# Varying an antibody Fv against a Lactobacillales ABC transporter

The starting design is an antibody Fv that sits on a mostly helical surface of an ABC transporter from Lactobacillales, possibly a single domain of it.

Target: MSEGVINAIDHLLEIINQYQIEDVNPQIKTLMNLKGFLDANGILDEREKLDVYKSLFPPHGGLSDIYYWDDDFETRKEVNDSIESALKIIANYLLDR

Starting design: VH: EVQLVQSGAEVKKPGSSVKVSCKASGGRFRSYAISWVRQAPGQGLEWMGGIIPYNGKTNYAQKFQGRVTITADESTSTAYMELSSLRSEDTAVYYCARGSALFLDSMASWGQGTLVTVSS VL: NFMLTQPHSVSESPGKTVTISCTRSSGSIGEFFVYWYQQRPGSAPTTVIYRNTSRPSGVPDRFSGSIDSSSNSASLTISGLKTEDEADYYCQSSDLETWIAVFGGGTKLTVL

Folding the sequences together gives this model.
């Protein structure tokens, strides 16, 4: 539920910080604001959820363009699978899926 | 649609205080961020500060720190801005603007403005 | 602390295209959202662009916003200019660490 999406946000922010992922500062702040609002039992309607979704996943840039490069295939796969899993949880919440 | 209706124009003497209200309708007040912006005659827009109603967090422009107090009342969906120690250069139109608690710097809807005239 | 610098005025003929620049003095323009407001004389501002490139409902698609990281600036572009576009235009951005909103000085658009 909202606890699941909060955990996904935390995990994604941890990955962004640990691997120094750039060009997503507006998205980072939006994620932190979303977490704070949900932690305070805030409720988003469909329009507000869609607004957040569009800001996190714009047509160009944003969270959809995140990719971690590492020469080690297992590390590269593990990190990018973790990113993709967290993004899916966040996107599904915002799209009511 | 969210609508913001502000209190009426005021004439004040130097040294006094003014409190302007901003009543929101048409949305969820807890999901807002409310900013206060003023505009002196013939001048540009100047951000004064804002509040996030759901957690009560405020922030103020350094220029107004110590003279401005911004509050919100969820039960009436109303935000307030109080400016103290008024001077003639505080004569301006004061706007409230509604953004989102998720996008703190946004201003999607604006109130009609409240003229505050400070004269002796 | 940072500033947003806009030209004081721009003018152009009906049907043409105008671009209004908004240059950020410190910090990267791309790390912060940019907003654009239109203000006609005697009226409250209205939002024409939010979060860099998005248009509120009711704003015509001839209004567009863009970001140029190389010049550390944002731009409002108005194509197919109409006389009703004559207004003051303000850009606005923030400092993410402190949530301090900053307006540009404003640009007077004249449609001749």
């Amino acid at each position: 539920m909202s606890e699941g999406v909060i955990n996904a946000i935390d995990h994604l922010l941890e990955i962004i910080n640990q691997y120094q992922i750039e060009d997503v500062n507006p998205q980072i702040k939006t994620l932190m604001n979303l977490k704070g609002f949900l932690d305070a039992n805030g409720i988003l309607d469909e329009r507000e959820k869609l607004d957040v979704y569009k800001s996190l996943f714009p047509p160009h840039g944003g969270l959809s363009d995140i990719y971690y490069w590492d020469d080690d295939f297992e590390t590269r796969k593990e990190v990018n699978d973790s990113i993709e899993s967290a993004l899916k949880i966040i996107a599904n919440y915002l799209l009511d899926r | 649609e969210v609508q913001l209706v502000q209190s009426g124009a005021e004439v004040k003497k130097p040294g006094s205080s003014v409190k302007v209200s901003c009543k929101a309708s048409g949305g969820r007040f807890r999901s807002y961020a409310i900013s206060w912006v003023r505009q002196a005659p013939g001048q540009g827009l100047e951000w004064m500060g804002g509040i996030i109603p759901y957690n009560g967090k405020t922030n103020y422009a350094q220029k107004f720190q110590g003279r401005v107090t911004i509050t919100a009342d969820e039960s009436t969906s109303t935000a307030y801005m109080e400016l103290s120690s008024l001077r003639s250069e505080d004569t301006a139109v004061y706007y409230c603007a509604r953004g989102s608690a998720l996008f703190l710097d946004s201003m999607a809807s604006w109130g009609q403005g409240t003229l505050v005239t400070v004269s002796s | 602390n940072f500033m947003l610098t806009q030209p004081h005025s721009v003018s152009e003929s009906p049907g043409k295209t105008v671009t209004i620049s908004c240059t950020r003095s410190s910090g990267s323009i791309g790390e912060f959202f940019v907003y654009w407001y239109q203000q006609r004389p005697g009226s409250a501002p209205t939002t024409v662009i939010y979060r860099n490139t998005s248009r509120p409902s009711g704003v015509p698609d001839r209004f567009s916003g863009s970001i140029d990281s190389s010049s550390n600036s944002a731009s409002l572009t108005i194509s197919g200019l109409k006389t009703e576009d004559e207004a003051d235009y303000y850009c606005q951005s923030s400092d993410l660490e402190t949530w301090i909103a900053v307006f540009g000085g404003g640009t007077k658009l004249t449609v001749l």

HC and LC mark the antibody's heavy and light chains, unmarked residues belong to the target, and numbering runs sequentially along each chain. Every structure and outcome here is a computational prediction, and none comes from an experiment.

In the middle of the interface, HC Leu102 of CDR-H3 nestles among Asn33, Leu34, Phe37, Leu44 and Val52. To one side, CDR-H1 and CDR-H2 gather around Phe37, Ala40, Ile43 and Glu48. The light chain covers Asn25, Pro26 and Lys29, and LC Arg51 forms a salt bridge with Asp51.

## 1. HC leucine 104 to tryptophan

HC Leu104, in CDR-H3, rests against Asn33. With tryptophan there, predicted affinity is far lower. The mutant cannot be placed reliably, and the indole may simply be too large to fit beside the helix.

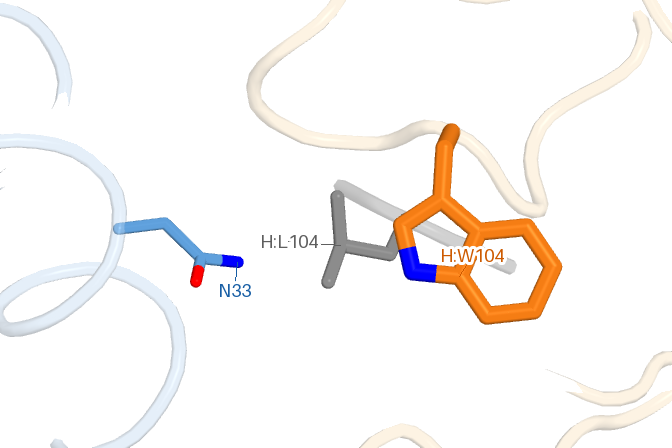
HC leucine 104 (gray) to tryptophan (orange), with the target's Asn33 in blue. These views use one predicted model apiece and draw its polar contacts as dashes; the text counts only contacts that most of the models share.

## 2. HC phenylalanine 103 to alanine

The neighbouring HC Phe103 lays its ring across Thr30, Asp51, Val52 and Ser55. The alanine mutant ranks far worse. No dependable complex emerges, so it is unclear whether lost packing or altered loop geometry is responsible.

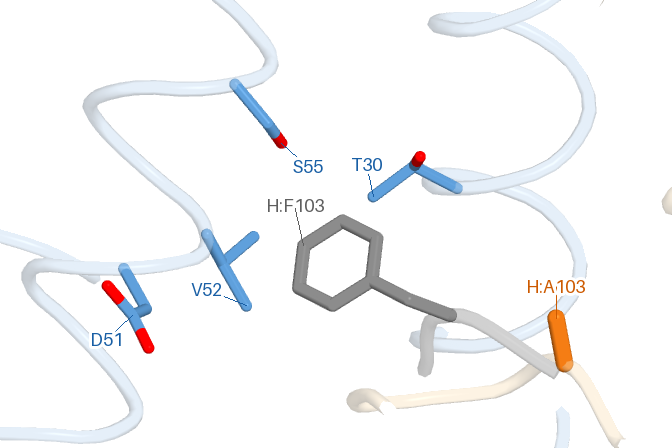
HC phenylalanine 103 to alanine, overlaid on the working design's pose, with Thr30, Asp51, Val52 and Ser55.

## 3. LC glutamate 31 to leucine

In CDR-L1, LC Glu31 lies against Asn25. Leucine is predicted to diminish binding sharply. The binding mode becomes uncertain, perhaps because a hydrocarbon is a poor substitute for a carboxylate beside a polar amide.

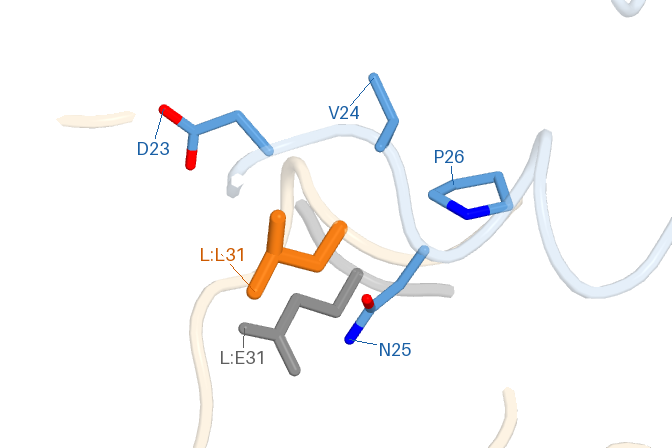
LC glutamate 31 to leucine, with Asp23, Val24, Asn25 and Pro26.

## 4. HC serine 31 to aspartate and HC alanine 101 to aspartate

HC Ser31 in CDR-H1 touches Phe37 and hydrogen-bonds to Glu48, while HC Ala101 in CDR-H3 grazes Asn33 and Phe37. With aspartate at both, the modelled interaction gets much weaker and no convincing pose remains. Repulsion from Glu48 and burial of a charge near Phe37 are both plausible, but the mutations cannot be judged separately.

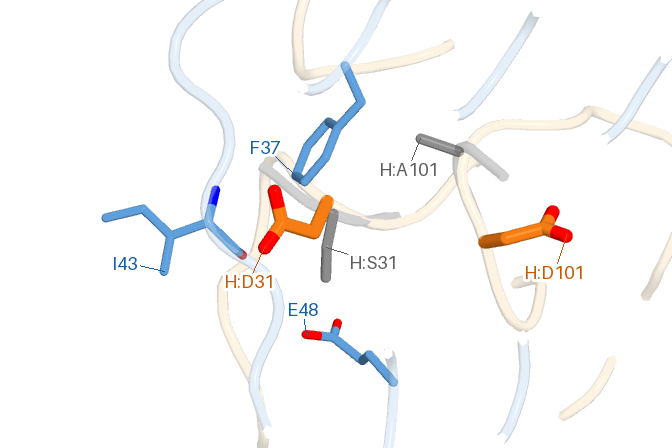
HC serine 31 and HC alanine 101 to aspartate, overlaid on the working design's pose, with Phe37, Ile43 and Glu48.

## 5. LC glutamate 31 to threonine

LC Glu31, the partner of Asn25, now becomes a small, neutral, polar residue. Predicted affinity is much lower, and the placement is unreliable. Taken with leucine, this suggests that polarity alone is insufficient and that the negative charge may matter.

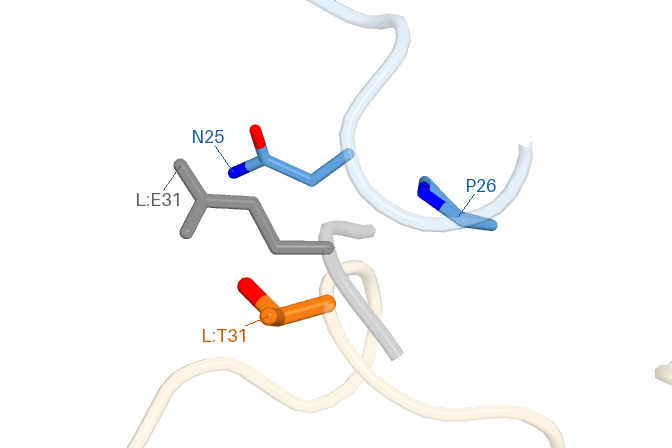
LC glutamate 31 to threonine, with Asn25 and Pro26.

## 6. HC phenylalanine 103 to serine

Serine removes the HC Phe103 ring from Thr30, Asp51, Val52 and Ser55. The mutant ranks about level with the working design and is not kept.

The serine only brushes Asn33, and contacts shift elsewhere. HC Arg28 gains a salt bridge to Asp45 and joins HC Tyr32 against Glu48, while HC Arg30 and HC Tyr54 lose their hold around Ala40. This rearrangement may offset the missing ring, though it does not explain why alanine fares so differently.

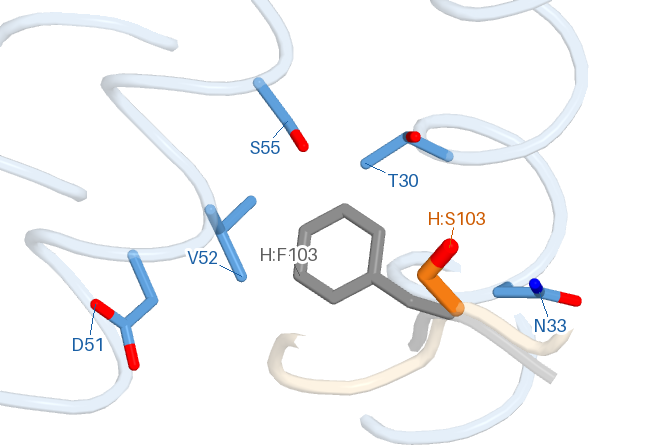
HC phenylalanine 103 to serine, with Thr30, Asn33, Asp51, Val52 and Ser55.

## 7. HC tyrosine 54 to valine

HC Tyr54 in CDR-H2 covers Gly36, Phe37 and Ala40 and hydrogen-bonds to the Phe37 backbone. Valine ranks far worse and yields no trustworthy pose. It probably lacks the reach to cover this stretch of helix, and it has no hydroxyl to offer.

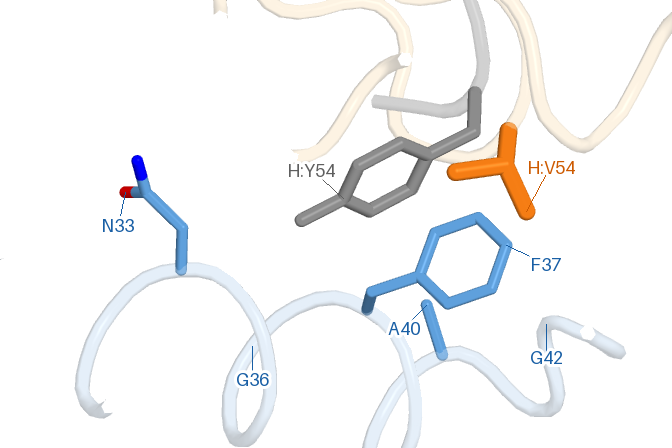
HC tyrosine 54 to valine, with Asn33, Gly36, Phe37, Ala40 and Gly42.

## 8. HC serine 31 to asparagine

HC Ser31, which contacts Phe37 and Glu48, changes alone this time. Asparagine is predicted to boost binding, and the mutant becomes the working design.

Both contacts survive, and a hydrogen bond forms to the backbone of Ile43 in a target loop, although HC Tyr54 slips off Gly36. The longer amide probably helps by spanning two polar partners without bringing a negative charge to Glu48.

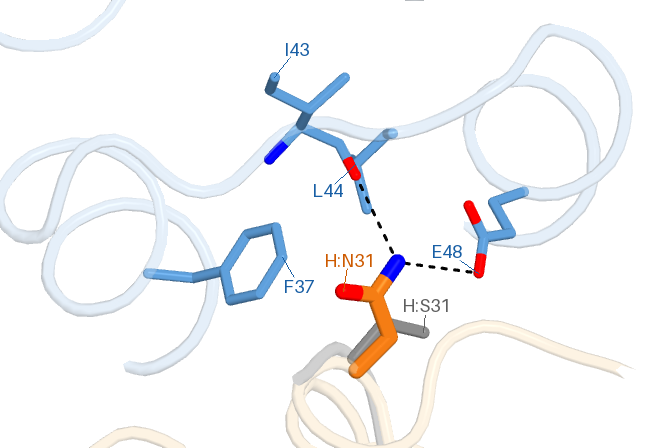
HC serine 31 to asparagine, with Phe37, Ile43, Leu44 and Glu48.

## 9. LC glutamate 31 to aspartate and LC phenylalanine 32 to serine

LC Glu31 leans on Asn25, and LC Phe32 makes only glancing contact with Pro26. Predicted affinity is far higher for the double mutant, so both mutations are carried forward.

The LC Asp31 backbone hydrogen-bonds to Asn25, LC Ser32 still just grazes Pro26, and LC Glu97 gains a salt bridge to Lys29. A shorter acid and a smaller neighbour may let the light chain settle more snugly, but neither mutation can be credited alone.

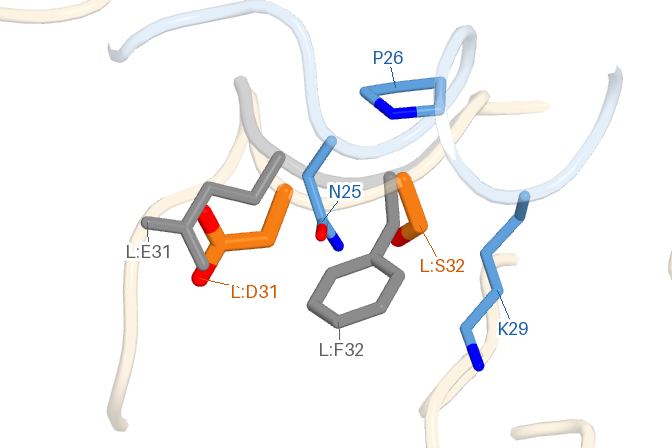
LC glutamate 31 to aspartate and LC phenylalanine 32 to serine, with Asn25, Pro26 and Lys29.

## 10. HC arginine 30 to leucine and HC phenylalanine 103 to tyrosine

In the working design, HC Arg30 of CDR-H1 skims Phe37 and Ala40, while HC Phe103 spans Thr30, Asp51, Val52 and Ser55. Mutating both makes the modelled interaction much weaker.

The leucine scarcely reaches Phe37. The tyrosine keeps Thr30 and hydrogen-bonds to Ser55 but leaves Asp51 and Val52, and the bridge from LC Glu97 to Lys29 disappears. The hydroxyl may displace the ring, though losing the arginine could also contribute.

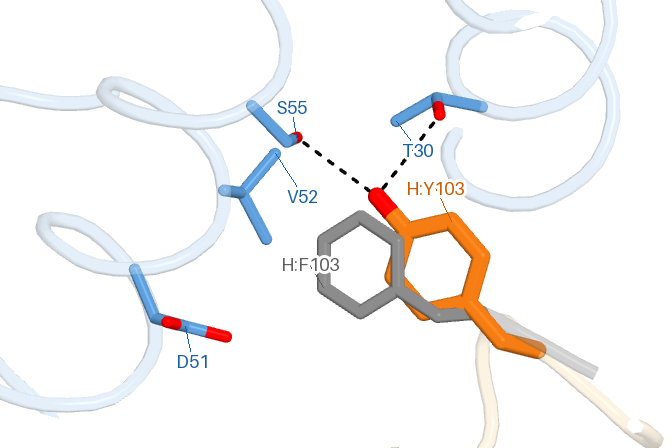
HC phenylalanine 103 to tyrosine, with Thr30, Asp51, Val52 and Ser55.

## 11. LC tryptophan 99 to aspartate

LC Trp99 in CDR-L3 has no consistent contact with the target. The aspartate mutant ranks better and takes over as the working design.

LC Asp99 replaces LC Glu97 as the salt-bridge partner of Lys29. LC Leu96 shifts its packing from Lys29 to Asn25, and its backbone now hydrogen-bonds to the lysine. The likely benefit is a better-placed negative charge beside Lys29.

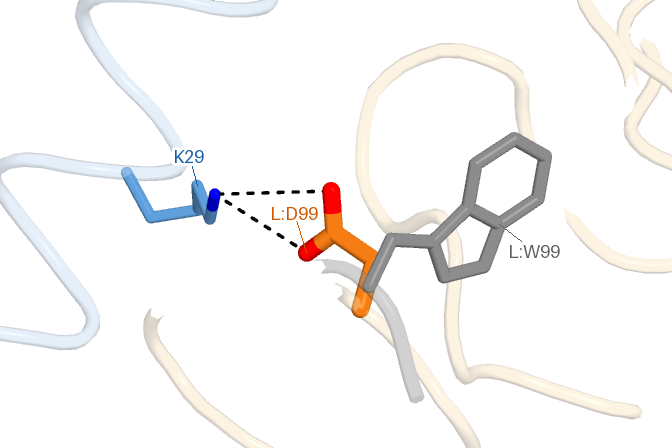
LC tryptophan 99 to aspartate, with Lys29.

## 12. HC phenylalanine 103 to leucine

An aliphatic side chain replaces the HC Phe103 ring over Thr30, Asp51, Val52 and Ser55. Predicted affinity is lower. Leucine holds Asp51 and Val52 only, HC Leu104 comes away from Asn33, and LC Arg51 loses a hydrogen bond to the Asp51 backbone. Since serine is tolerated, such knock-on shifts may matter more than size.

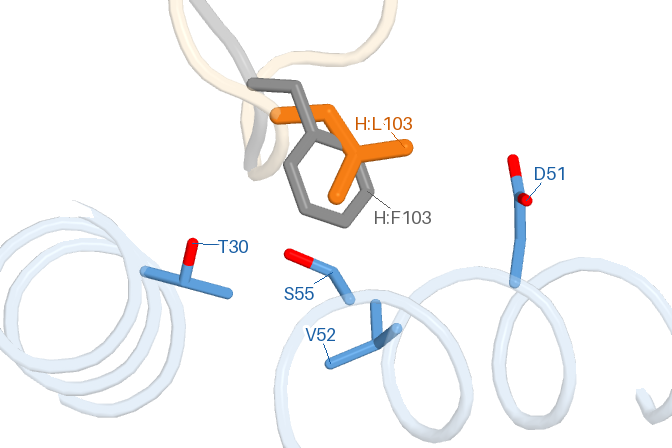
HC phenylalanine 103 to leucine, with Thr30, Asp51, Val52 and Ser55.

## 13. HC leucine 104 to proline

HC Leu104 still sits against Asn33 in the working design. With proline the modelled interaction gets stronger, and the mutation is kept.

Proline hardly touches Asn33, while HC Ala101 settles onto Phe37 and HC Phe103 releases Asp51. Direct contacts do little to explain the gain. Proline restricts the backbone and may hold CDR-H3 in a suitable shape without tryptophan's bulk.

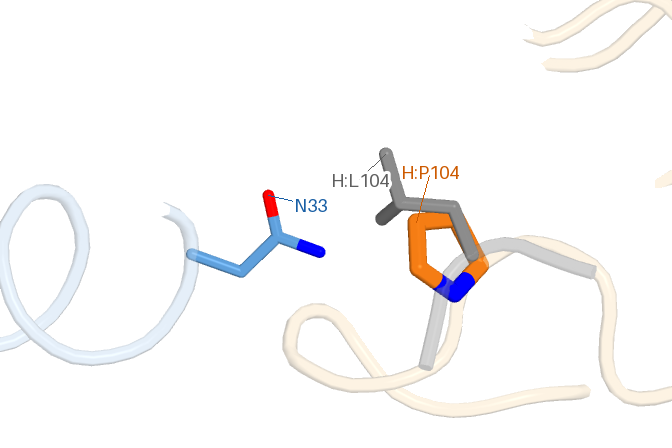
HC leucine 104 to proline, with Asn33.

## 14. HC arginine 28 to valine

HC Arg28 in CDR-H1 lies along Ile43 and hydrogen-bonds to its backbone. Valine leaves predicted affinity essentially unchanged, and the arginine stays. The valine finds no lasting partner, suggesting that these peripheral contacts add little on balance.

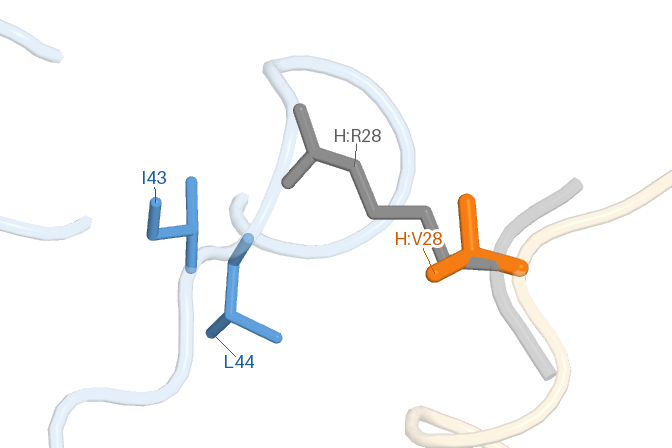
HC arginine 28 to valine, with Ile43 and Leu44.

## 15. HC phenylalanine 103 to isoleucine

With proline next door, HC Phe103 contacts Thr30, Val52 and Ser55. Isoleucine ranks about the same and is not adopted.

It sits on Asp51 and Val52. HC Pro104 reaches Lys29 and LC Phe33 reaches Ser55, which may balance losses such as HC Ala101 leaving Phe37. Leucine touches the same residues with a different result, but it is tested without the proline.

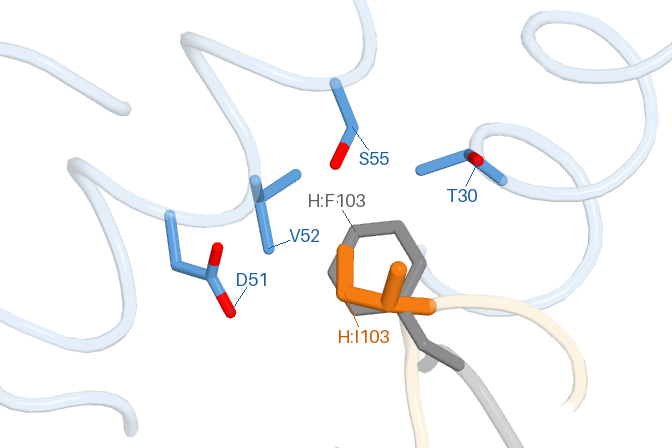
HC phenylalanine 103 to isoleucine, with Thr30, Asp51, Val52 and Ser55.

## 16. LC glycine 30 to leucine

LC Gly30 in CDR-L1 lightly touches Pro26. Leucine is predicted to have little effect on binding, so the glycine remains. The added side chain merely skirts Asp23 and Pro26, probably burying too little surface to matter.

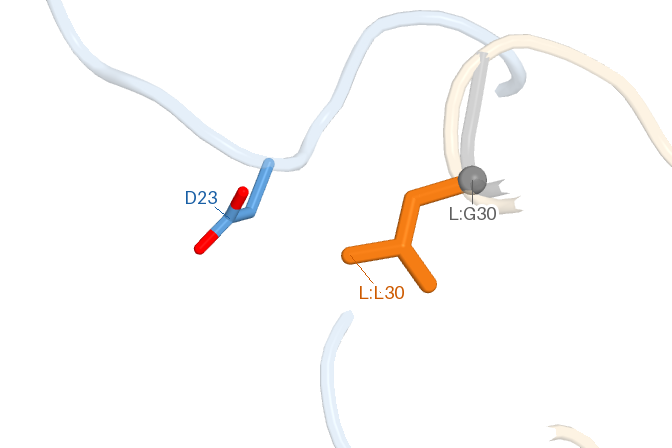
LC glycine 30 to leucine, with Asp23.

## The final design and what the target wants

The best design overall is mutant 13: VH: EVQLVQSGAEVKKPGSSVKVSCKASGGRFRNYAISWVRQAPGQGLEWMGGIIPYNGKTNYAQKFQGRVTITADESTSTAYMELSSLRSEDTAVYYCARGSALFPDSMASWGQGTLVTVSS VL: NFMLTQPHSVSESPGKTVTISCTRSSGSIGDSFVYWYQQRPGSAPTTVIYRNTSRPSGVPDRFSGSIDSSSNSASLTISGLKTEDEADYYCQSSDLETDIAVFGGGTKLTVL

It carries HC Asn31, HC Pro104, LC Asp31, LC Ser32 and LC Asp99. It ranks far better than the start, and its interface is predicted with confidence.

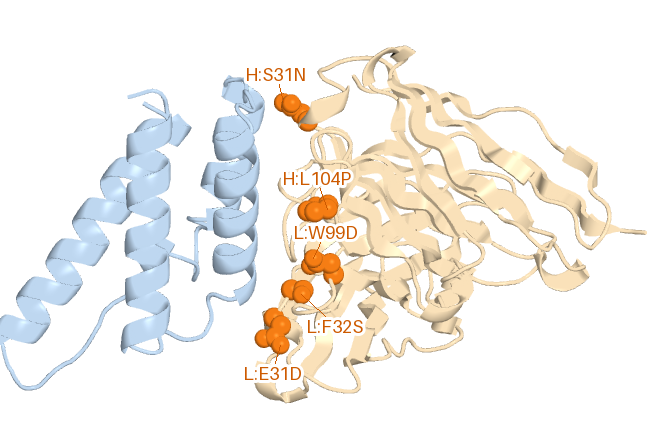
The final complex, with the target pale blue, the binder pale orange and side chains that differ from the start as orange spheres.

The predictions favor a hydrophobic centre around Phe37, supplied by HC Tyr54, HC Ala101 and the never-varied HC Leu102, with proline at HC 104. Around it they favor matched polar groups: a neutral amide at HC 31 for Ile43 and Glu48, aspartate at LC 31 together with serine at LC 32 near Asn25, and an acid at LC 99 for Lys29. LC Arg51, also never varied, pairs with Asp51.

HC 103 follows no simple size rule: nothing tried beats phenylalanine, yet serine and isoleucine roughly match it while leucine and alanine fall behind. HC 28 and LC 30 appear tolerant. The predictions argue against tryptophan at HC 104, valine in place of the ring at HC 54, and neutral replacements at LC 31. They also disfavor aspartates at both HC 31 and HC 101, and HC Leu30 combined with HC Tyr103.